Interface changes in a minibinder against a DUF3795 domain-containing protein

The target was a DUF3795 domain-containing protein.

Target sequence: MNVTIALKAKIMSIKEIGCCGAYCKTCKPFNTGTCKGCKLGYDTGERDLSKARCKIKVCCIGRGYDSCADCSEIEICSVINEFYDKNGYKYGKYRQAIEFIRENGYEEFLKIADNWTNAYGKYK

Starting binder sequence: GPPLYDTPAGERLERRLDQVEDAYYRLRLRRRRSGDEGLDAELRRLDRQRRRLERTIDRLERRDLSEAERDAAIEEFLAGFEADVAAQ

Here is the predicted structure of the unmutated complex.
């Protein structure tokens, strides 16, 4: 009977999805110790959200969302959309991740993203 | 239009960026753990290469190019990029 183990694994995997759509589990900065991850450590008190520099994570975590995919106001949100419009092709990939999650759910996203070698990747 | 790296040329550009990113972040970890300032010059070189690849992908994705025009631009870019890397 491994239902509890599977549930804990799913909950942990969702915590490794960044609020903006970056996938921390396969992210090179995260896996090389340059970054502590977007959401990890806030629910246990190991990290202090009042000291966070990212407006996206402050809003997202503060509202109890797993990512911006959970927000009904995402299409008019200036904070997230200005982030996605930054110079650099990766920001568009983070938008794509959130769009995929909104259409297909977290479980379908994780099945694909677990195979990536970066915080973003291909969906087929 | 299709994603930049759906073609063999696009996949080569993506792989090249992935290679440079991997080298950069591995060296960054080594620099942090060792405290060896002698690694800073190579870190700056890898960072410049990484940014150049990123800017090129961003530029090509923003332009209204046919698939053939995009692939030709990628191949031209990669040839020059590799020549510049080899000269360093």

None of these binders was made or assayed, and all structures and effects on binding are predictions.

The first mutant was L17V+E54R, and of it and the starting design, the better predicted binder was the starting design. L17 in the binder's first helix had rested against target Y89, which E54 in the second helix only grazed. The mutant could not be placed reliably on the target. Valine's shorter reach or the charge reversal may have been responsible.

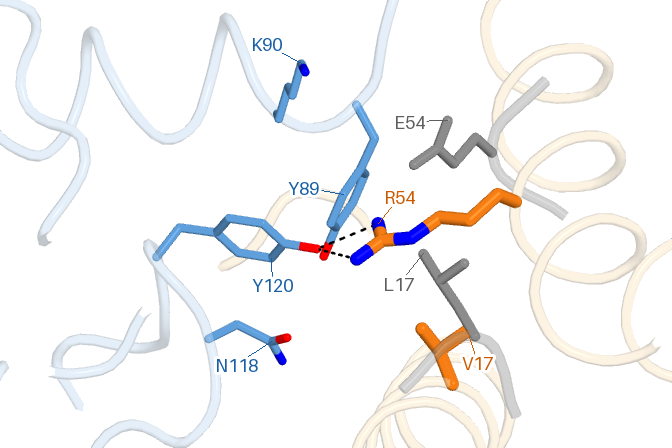
L17V+E54R near target Y89, K90, N118 and Y120, with old side chains in gray, new ones in orange and target residues in blue. In every panel, a dashed line is a polar contact in that particular model; the text counts only contacts that most of the models share.

With L17I+Y25H, the binder was expected to bind less avidly than the starting design. Binder Y25, on the first helix, had lain across target K28, P29 and T32, and the mutant's binding position was uncertain. Histidine offers a smaller, more polar ring, but the altered branching at position 17 could also have contributed.

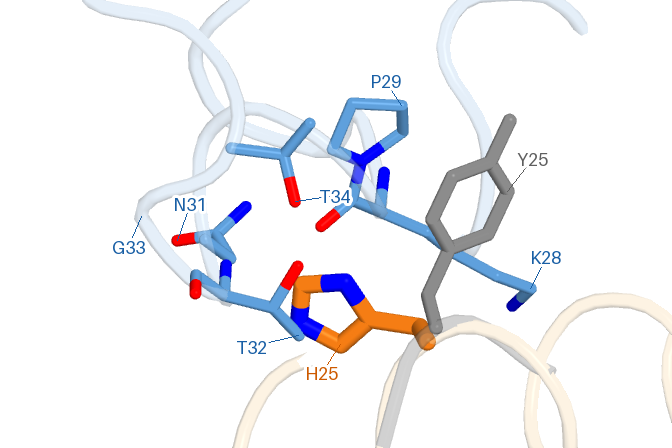
Y25H, overlaid on the earlier pose, near target K28, P29 and T32.

For Y5Q+D22A, the computed call was worse. Y5 in the binder's N-terminal loop had contacted target K122, and D22 in the first helix had lain against target K28. No dependable complex emerged. The changes removed an aromatic ring and a negative charge from beside lysines, and either loss could have mattered.

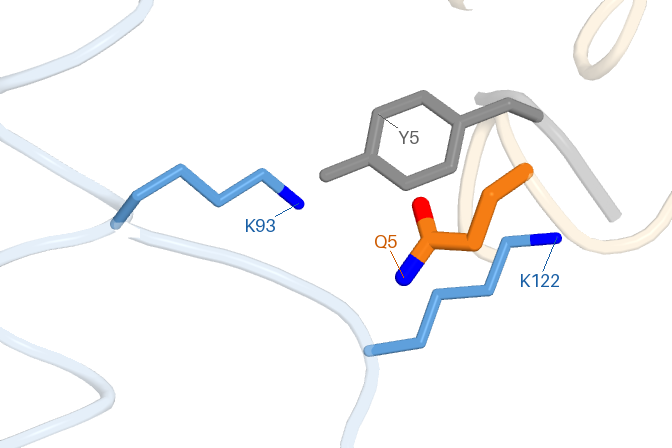
Y5Q near target K93 and K122.

Adding D22E+R28Y was predicted to weaken binding. The first change lengthened the acid beside target K28, while the second replaced a flexible, charged side chain that had touched target T34 with a rigid ring. The model gave no clear placement, leaving the cause unresolved.

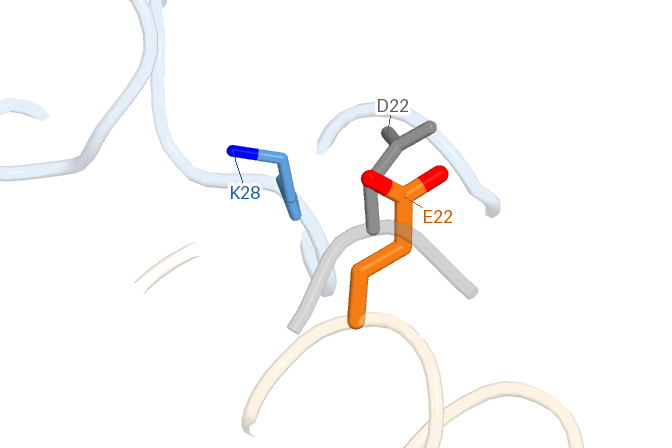
D22E beside target K28.

Between Y25N and the starting design, the prediction favored the starting design. The mutant lacked a well-defined binding mode, and here a single change was responsible. A small polar amide probably could not replace the ring's cover over the nonpolar parts of target K28, P29 and T32.

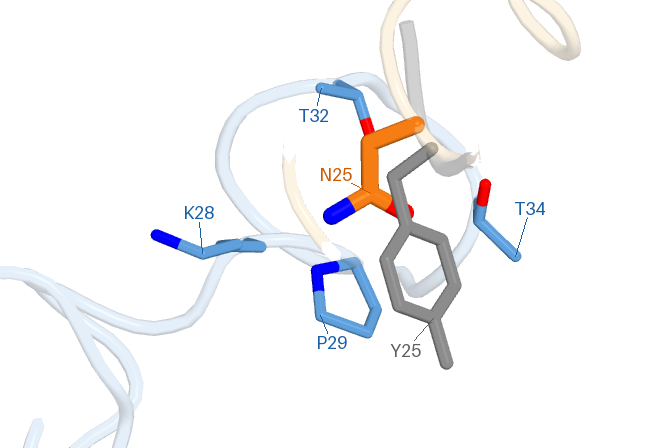
Y25N, overlaid on the earlier pose, near target K28, P29, T32 and T34.

With E21L+D58N, the binder was expected to bind much as before, and the starting design was retained. Leucine in the first helix lay against target K28 as glutamate had. In the second helix, D58 had touched target G88, whereas N58 contacted both G88 and Y89 and hydrogen-bonded to their backbone. These additions brought no net benefit, although opposing effects of the two changes could not be excluded.

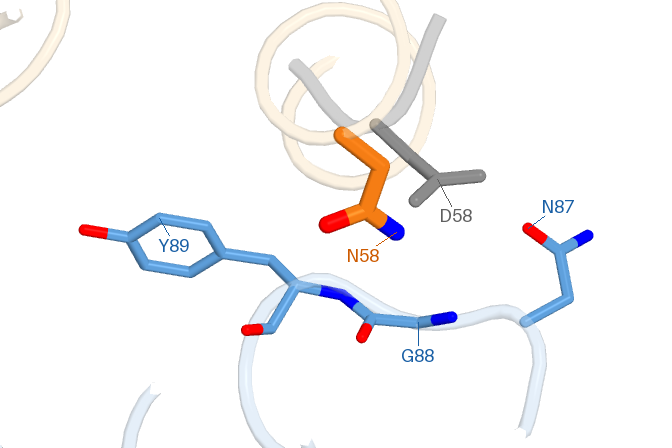
D58N near target N87, G88 and Y89.

For P3N+E61T, the predicted verdict was better, and this mutant became the best design so far. Binder P3, in the loop, had made no consistent contact, and N3 only brushed target Y89. In the second helix, T61 touched that tyrosine more lightly than E61 had. The contacts at these positions did not explain the gain, and neither change could be credited alone.

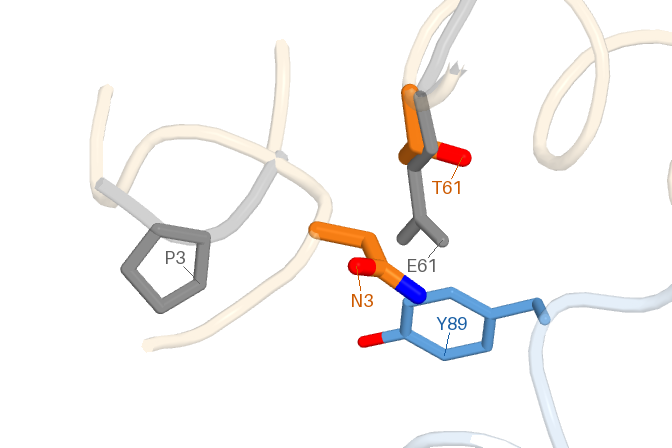
P3N+E61T near target Y89, with the old binder overlaid on the new pose.

Introducing E21P+R32K into this design was predicted to make binding much weaker. Binder E21 had contacted target K28 and hydrogen-bonded to N118, while binder R32, further along the first helix, had bonded to the backbone of target G33. The mutant could not be positioned with confidence. Proline was the likelier cause, since it lacks the backbone NH that a helix needs.

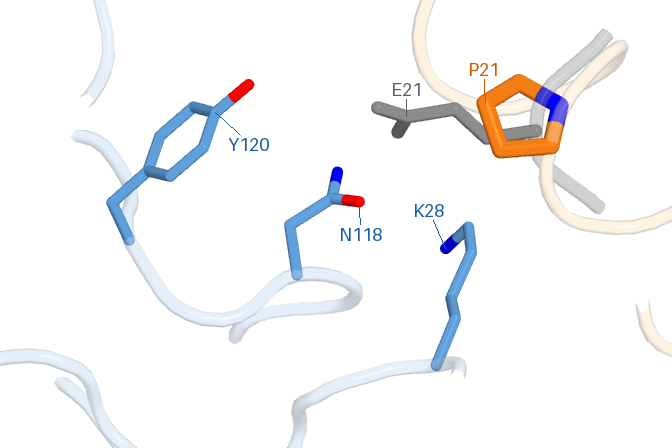
E21P near target K28, N118 and Y120.

Of Y25I+L29D and the best design so far, the latter was by far the better predicted binder. Both changes fell on the first helix, where Y25 covered target K28, P29 and T32 and binder L29 also met T32. No reliable pose remained. Losing the flat ring while placing a charge next to it plausibly disrupted this largely nonpolar contact.

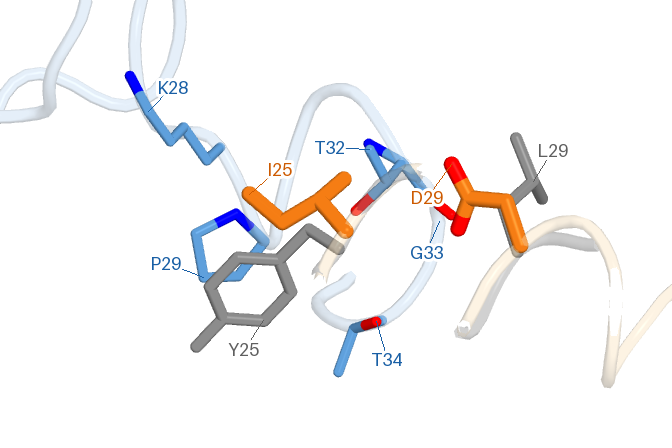
Y25I+L29D, overlaid on the earlier pose, near target K28, P29 and T32.

With L4M+I57V, modelled binding stayed about the same, and neither change was kept. Methionine in the loop lost the faint contact of L4 with target Y89. Valine in the second helix still sat against Y89, as I57 had, suggesting that a slightly smaller hydrophobic residue was tolerated.

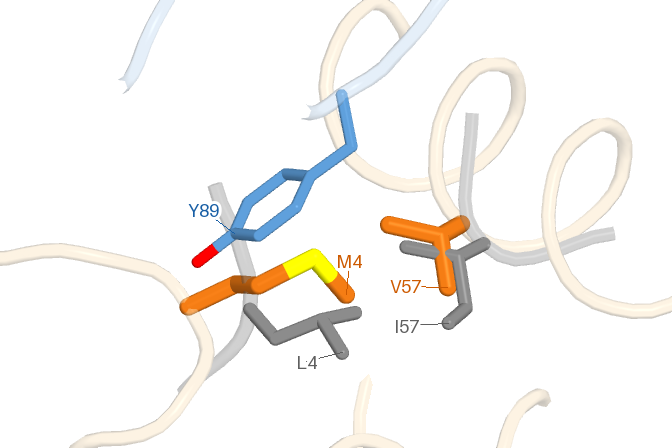
L4M+I57V near target Y89.

For Y25G, the computed call was far worse. Glycine removed the entire side chain that had covered target K28, P29 and T32, and the binder's placement became uncertain. Together with Y25N, this pointed to the ring as an anchor, although glycine may also have destabilized the helix.

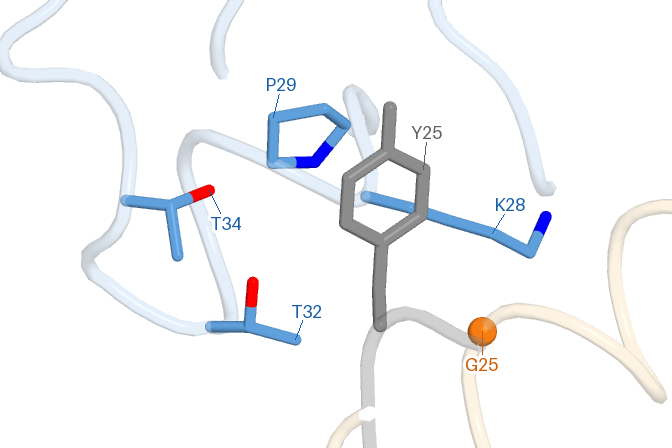
Y25G near target K28, P29, T32 and T34.

Adding R26K was expected to make no real difference to binding, and it was not retained. R26 on the binder's first helix had no persistent target contact, and lysine barely reached target T32. Elsewhere, binder D18 gained a hydrogen bond to target T117 and binder D58 lost contact with target N87. A swap that preserved charge at the edge of the interface apparently mattered little.

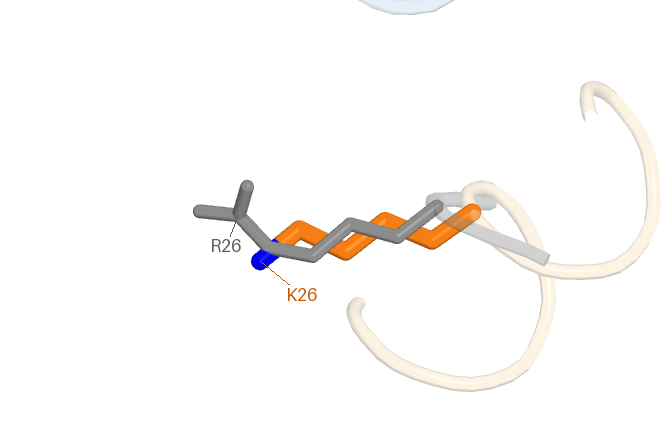
R26K, with no target residue close enough to be drawn.

When D6W+R28D was compared with the best design so far, the prediction strongly favored the existing design. Binder D6, in the loop, had lacked a stable contact, and binder R28 had only skimmed target T34, yet the mutant yielded no trustworthy complex. Such sparse contacts did not account for the large loss. A bulky ring in the loop or the charge reversal on the helix may have acted indirectly.

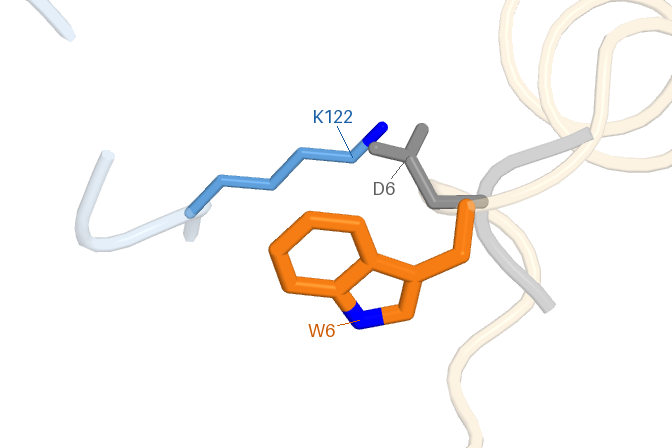
D6W, overlaid on the earlier pose, near target K122.

With Y25F+R62Q, the binder was predicted to bind about as avidly as before, so the changes were set aside. F25 kept the contacts with target K28, P29 and T32, suggesting that the ring mattered more than the hydroxyl. On the second helix, R62 had hydrogen-bonded to target N87 and the backbone of K86, whereas Q62 simply rested against N87. Those bonds appeared dispensable in this combination.

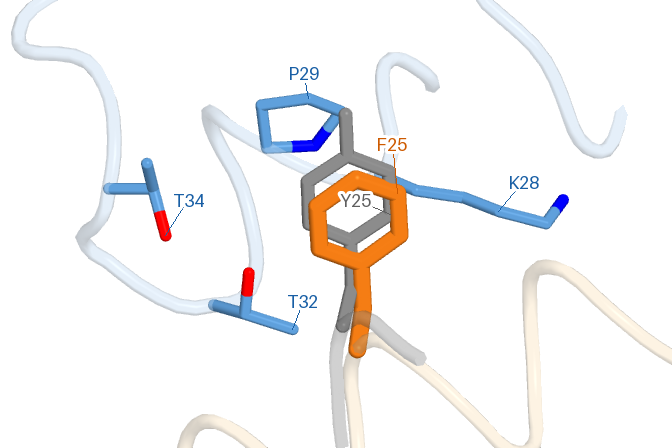
Y25F near target K28, P29, T32 and T34.

For Y5F+R32K, the predicted verdict was better, and both changes were carried forward. Binder Y5 had by this stage no regular target contact, but the more hydrophobic F5 settled against target Y89 and made a backbone hydrogen bond to target K122. Binder K32 lost arginine's bond to target G33 and scarcely touched that residue. Binder T61 also came to rest on target Y89. Better enclosure of this tyrosine was a plausible explanation, though neither change was tested alone. The result also strengthened the case against proline in E21P+R32K.

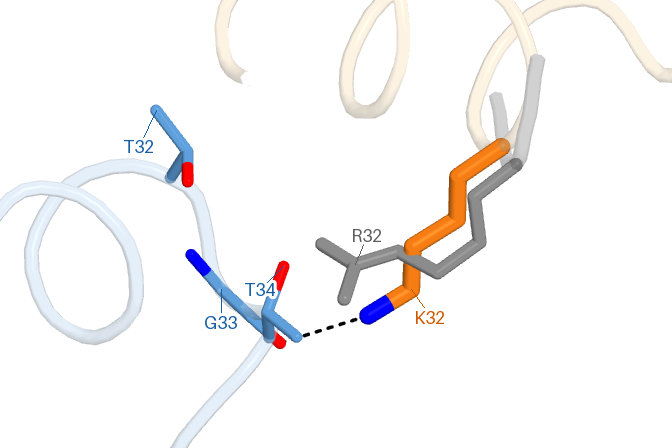
R32K near target T32, G33 and T34.

Adding R28Q was predicted to make binding weaker. Glutamine touched target T34 as arginine had, so the local contact did not explain the result. Elsewhere, binder E14 gained a hydrogen bond to target Y89, but binder D22 lost its salt bridge to target K28, and binder D58 and T61 lost interactions with Y89. Every mutant that replaced this arginine fared worse, so its length or charge may have helped to set the pose.

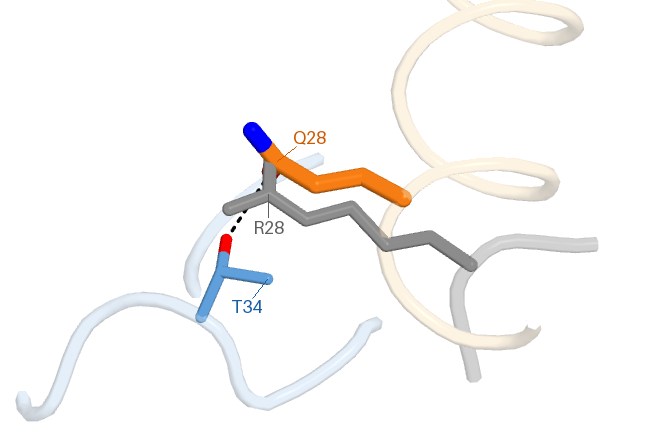
R28Q beside target T34.

Of D18W and the best design so far, the latter was much the stronger binder in the prediction. D18, on the binder's first helix, had formed a salt bridge with target K28 and a hydrogen bond with target T117. With tryptophan, no convincing binding mode was found. A large neutral ring could not pair with the lysine's charge and probably crowded this polar site.

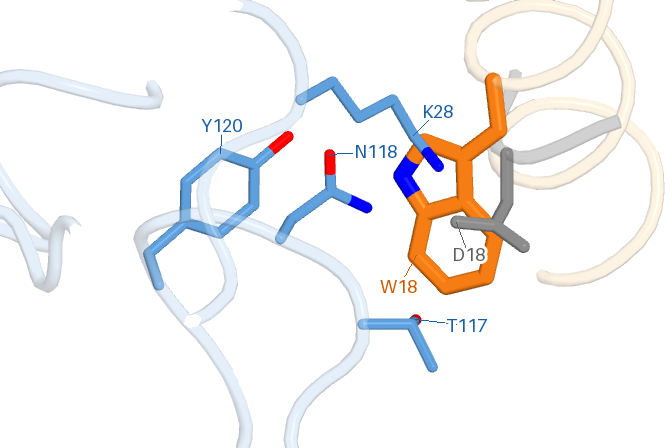
D18W near target K28, T117, N118 and Y120.

With I57M, the binder was expected to bind far more avidly, and this mutant became the best design so far. Both residues lay against target Y89, but the longer, unbranched methionine may have fitted the ring better than isoleucine or valine. The surrounding contacts also shifted. Binder P2 gained a backbone hydrogen bond to target K93, binder E14 bonded to target Y89, and binder D6 replaced E11 in a salt bridge with target K122. Hydrogen bonds from binder F5 to target K122 and from binder E21 to target N118 were lost.

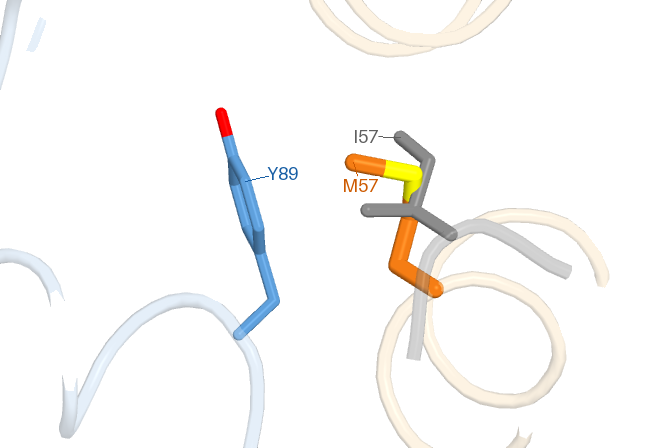
I57M beside target Y89.

For N3A+T61A, the computed call was worse. Binder N3 now formed a hydrogen bond to target Q96, which alanine could not make. Binder T61 had contacted target G88 and Y89, whereas A61 reached only Y89. Binder D18 also lost a hydrogen bond to target N118 as binder E21 gained one. Either shortened side chain could have caused the decline.

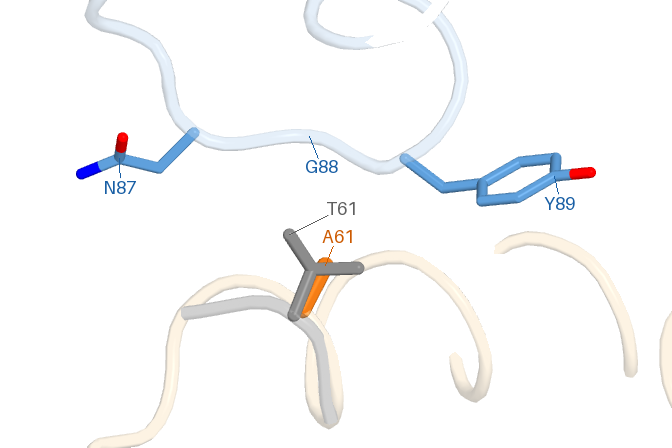
T61A near target N87, G88 and Y89.

The best design overall therefore carried P3N+Y5F+R32K+I57M+E61T. It was predicted to bind far better than the starting design, and its interface was modelled with confidence.

Final binder sequence: GPNLFDTPAGERLERRLDQVEDAYYRLRLRRKRSGDEGLDAELRRLDRQRRRLERTMDRLTRRDLSEAERDAAIEEFLAGFEADVAAQ

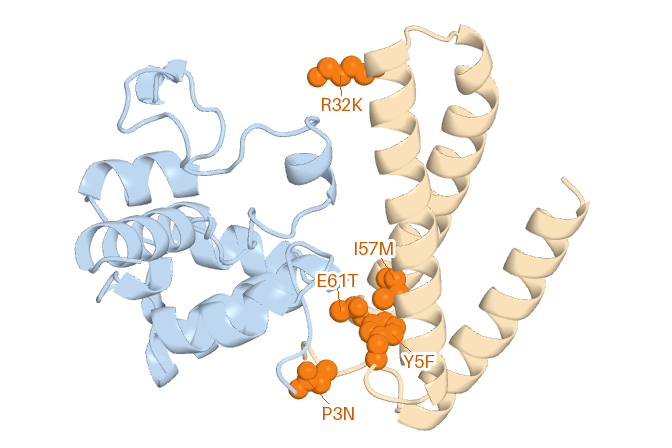
The final complex, with the target in pale blue, the binder in pale orange and the side chains that differ from the start as orange spheres.

The predictions favored a binder that engaged two patches of this target. Target K28, P29 and T32 were best served by tyrosine or phenylalanine at binder position 25, with leucine at 29 and an acid at 18 to pair with K28. Target Y89 was best surrounded by binder F5, E14, T61 and especially M57, the only change to give an improvement on its own. Around these patches, binder D6 and E14 paired with target K122, binder E21 and E54 paired with target K90, and binder N3 bonded to target Q96, although these contacts were not tested individually. The predictions argued against small or polar residues at binder position 25, tryptophan at 18 and replacement of the arginine at 28. Less certainly, since they came in paired changes, they also disfavored proline within the first helix, branched replacements for L17 and alanines at 3 and 61.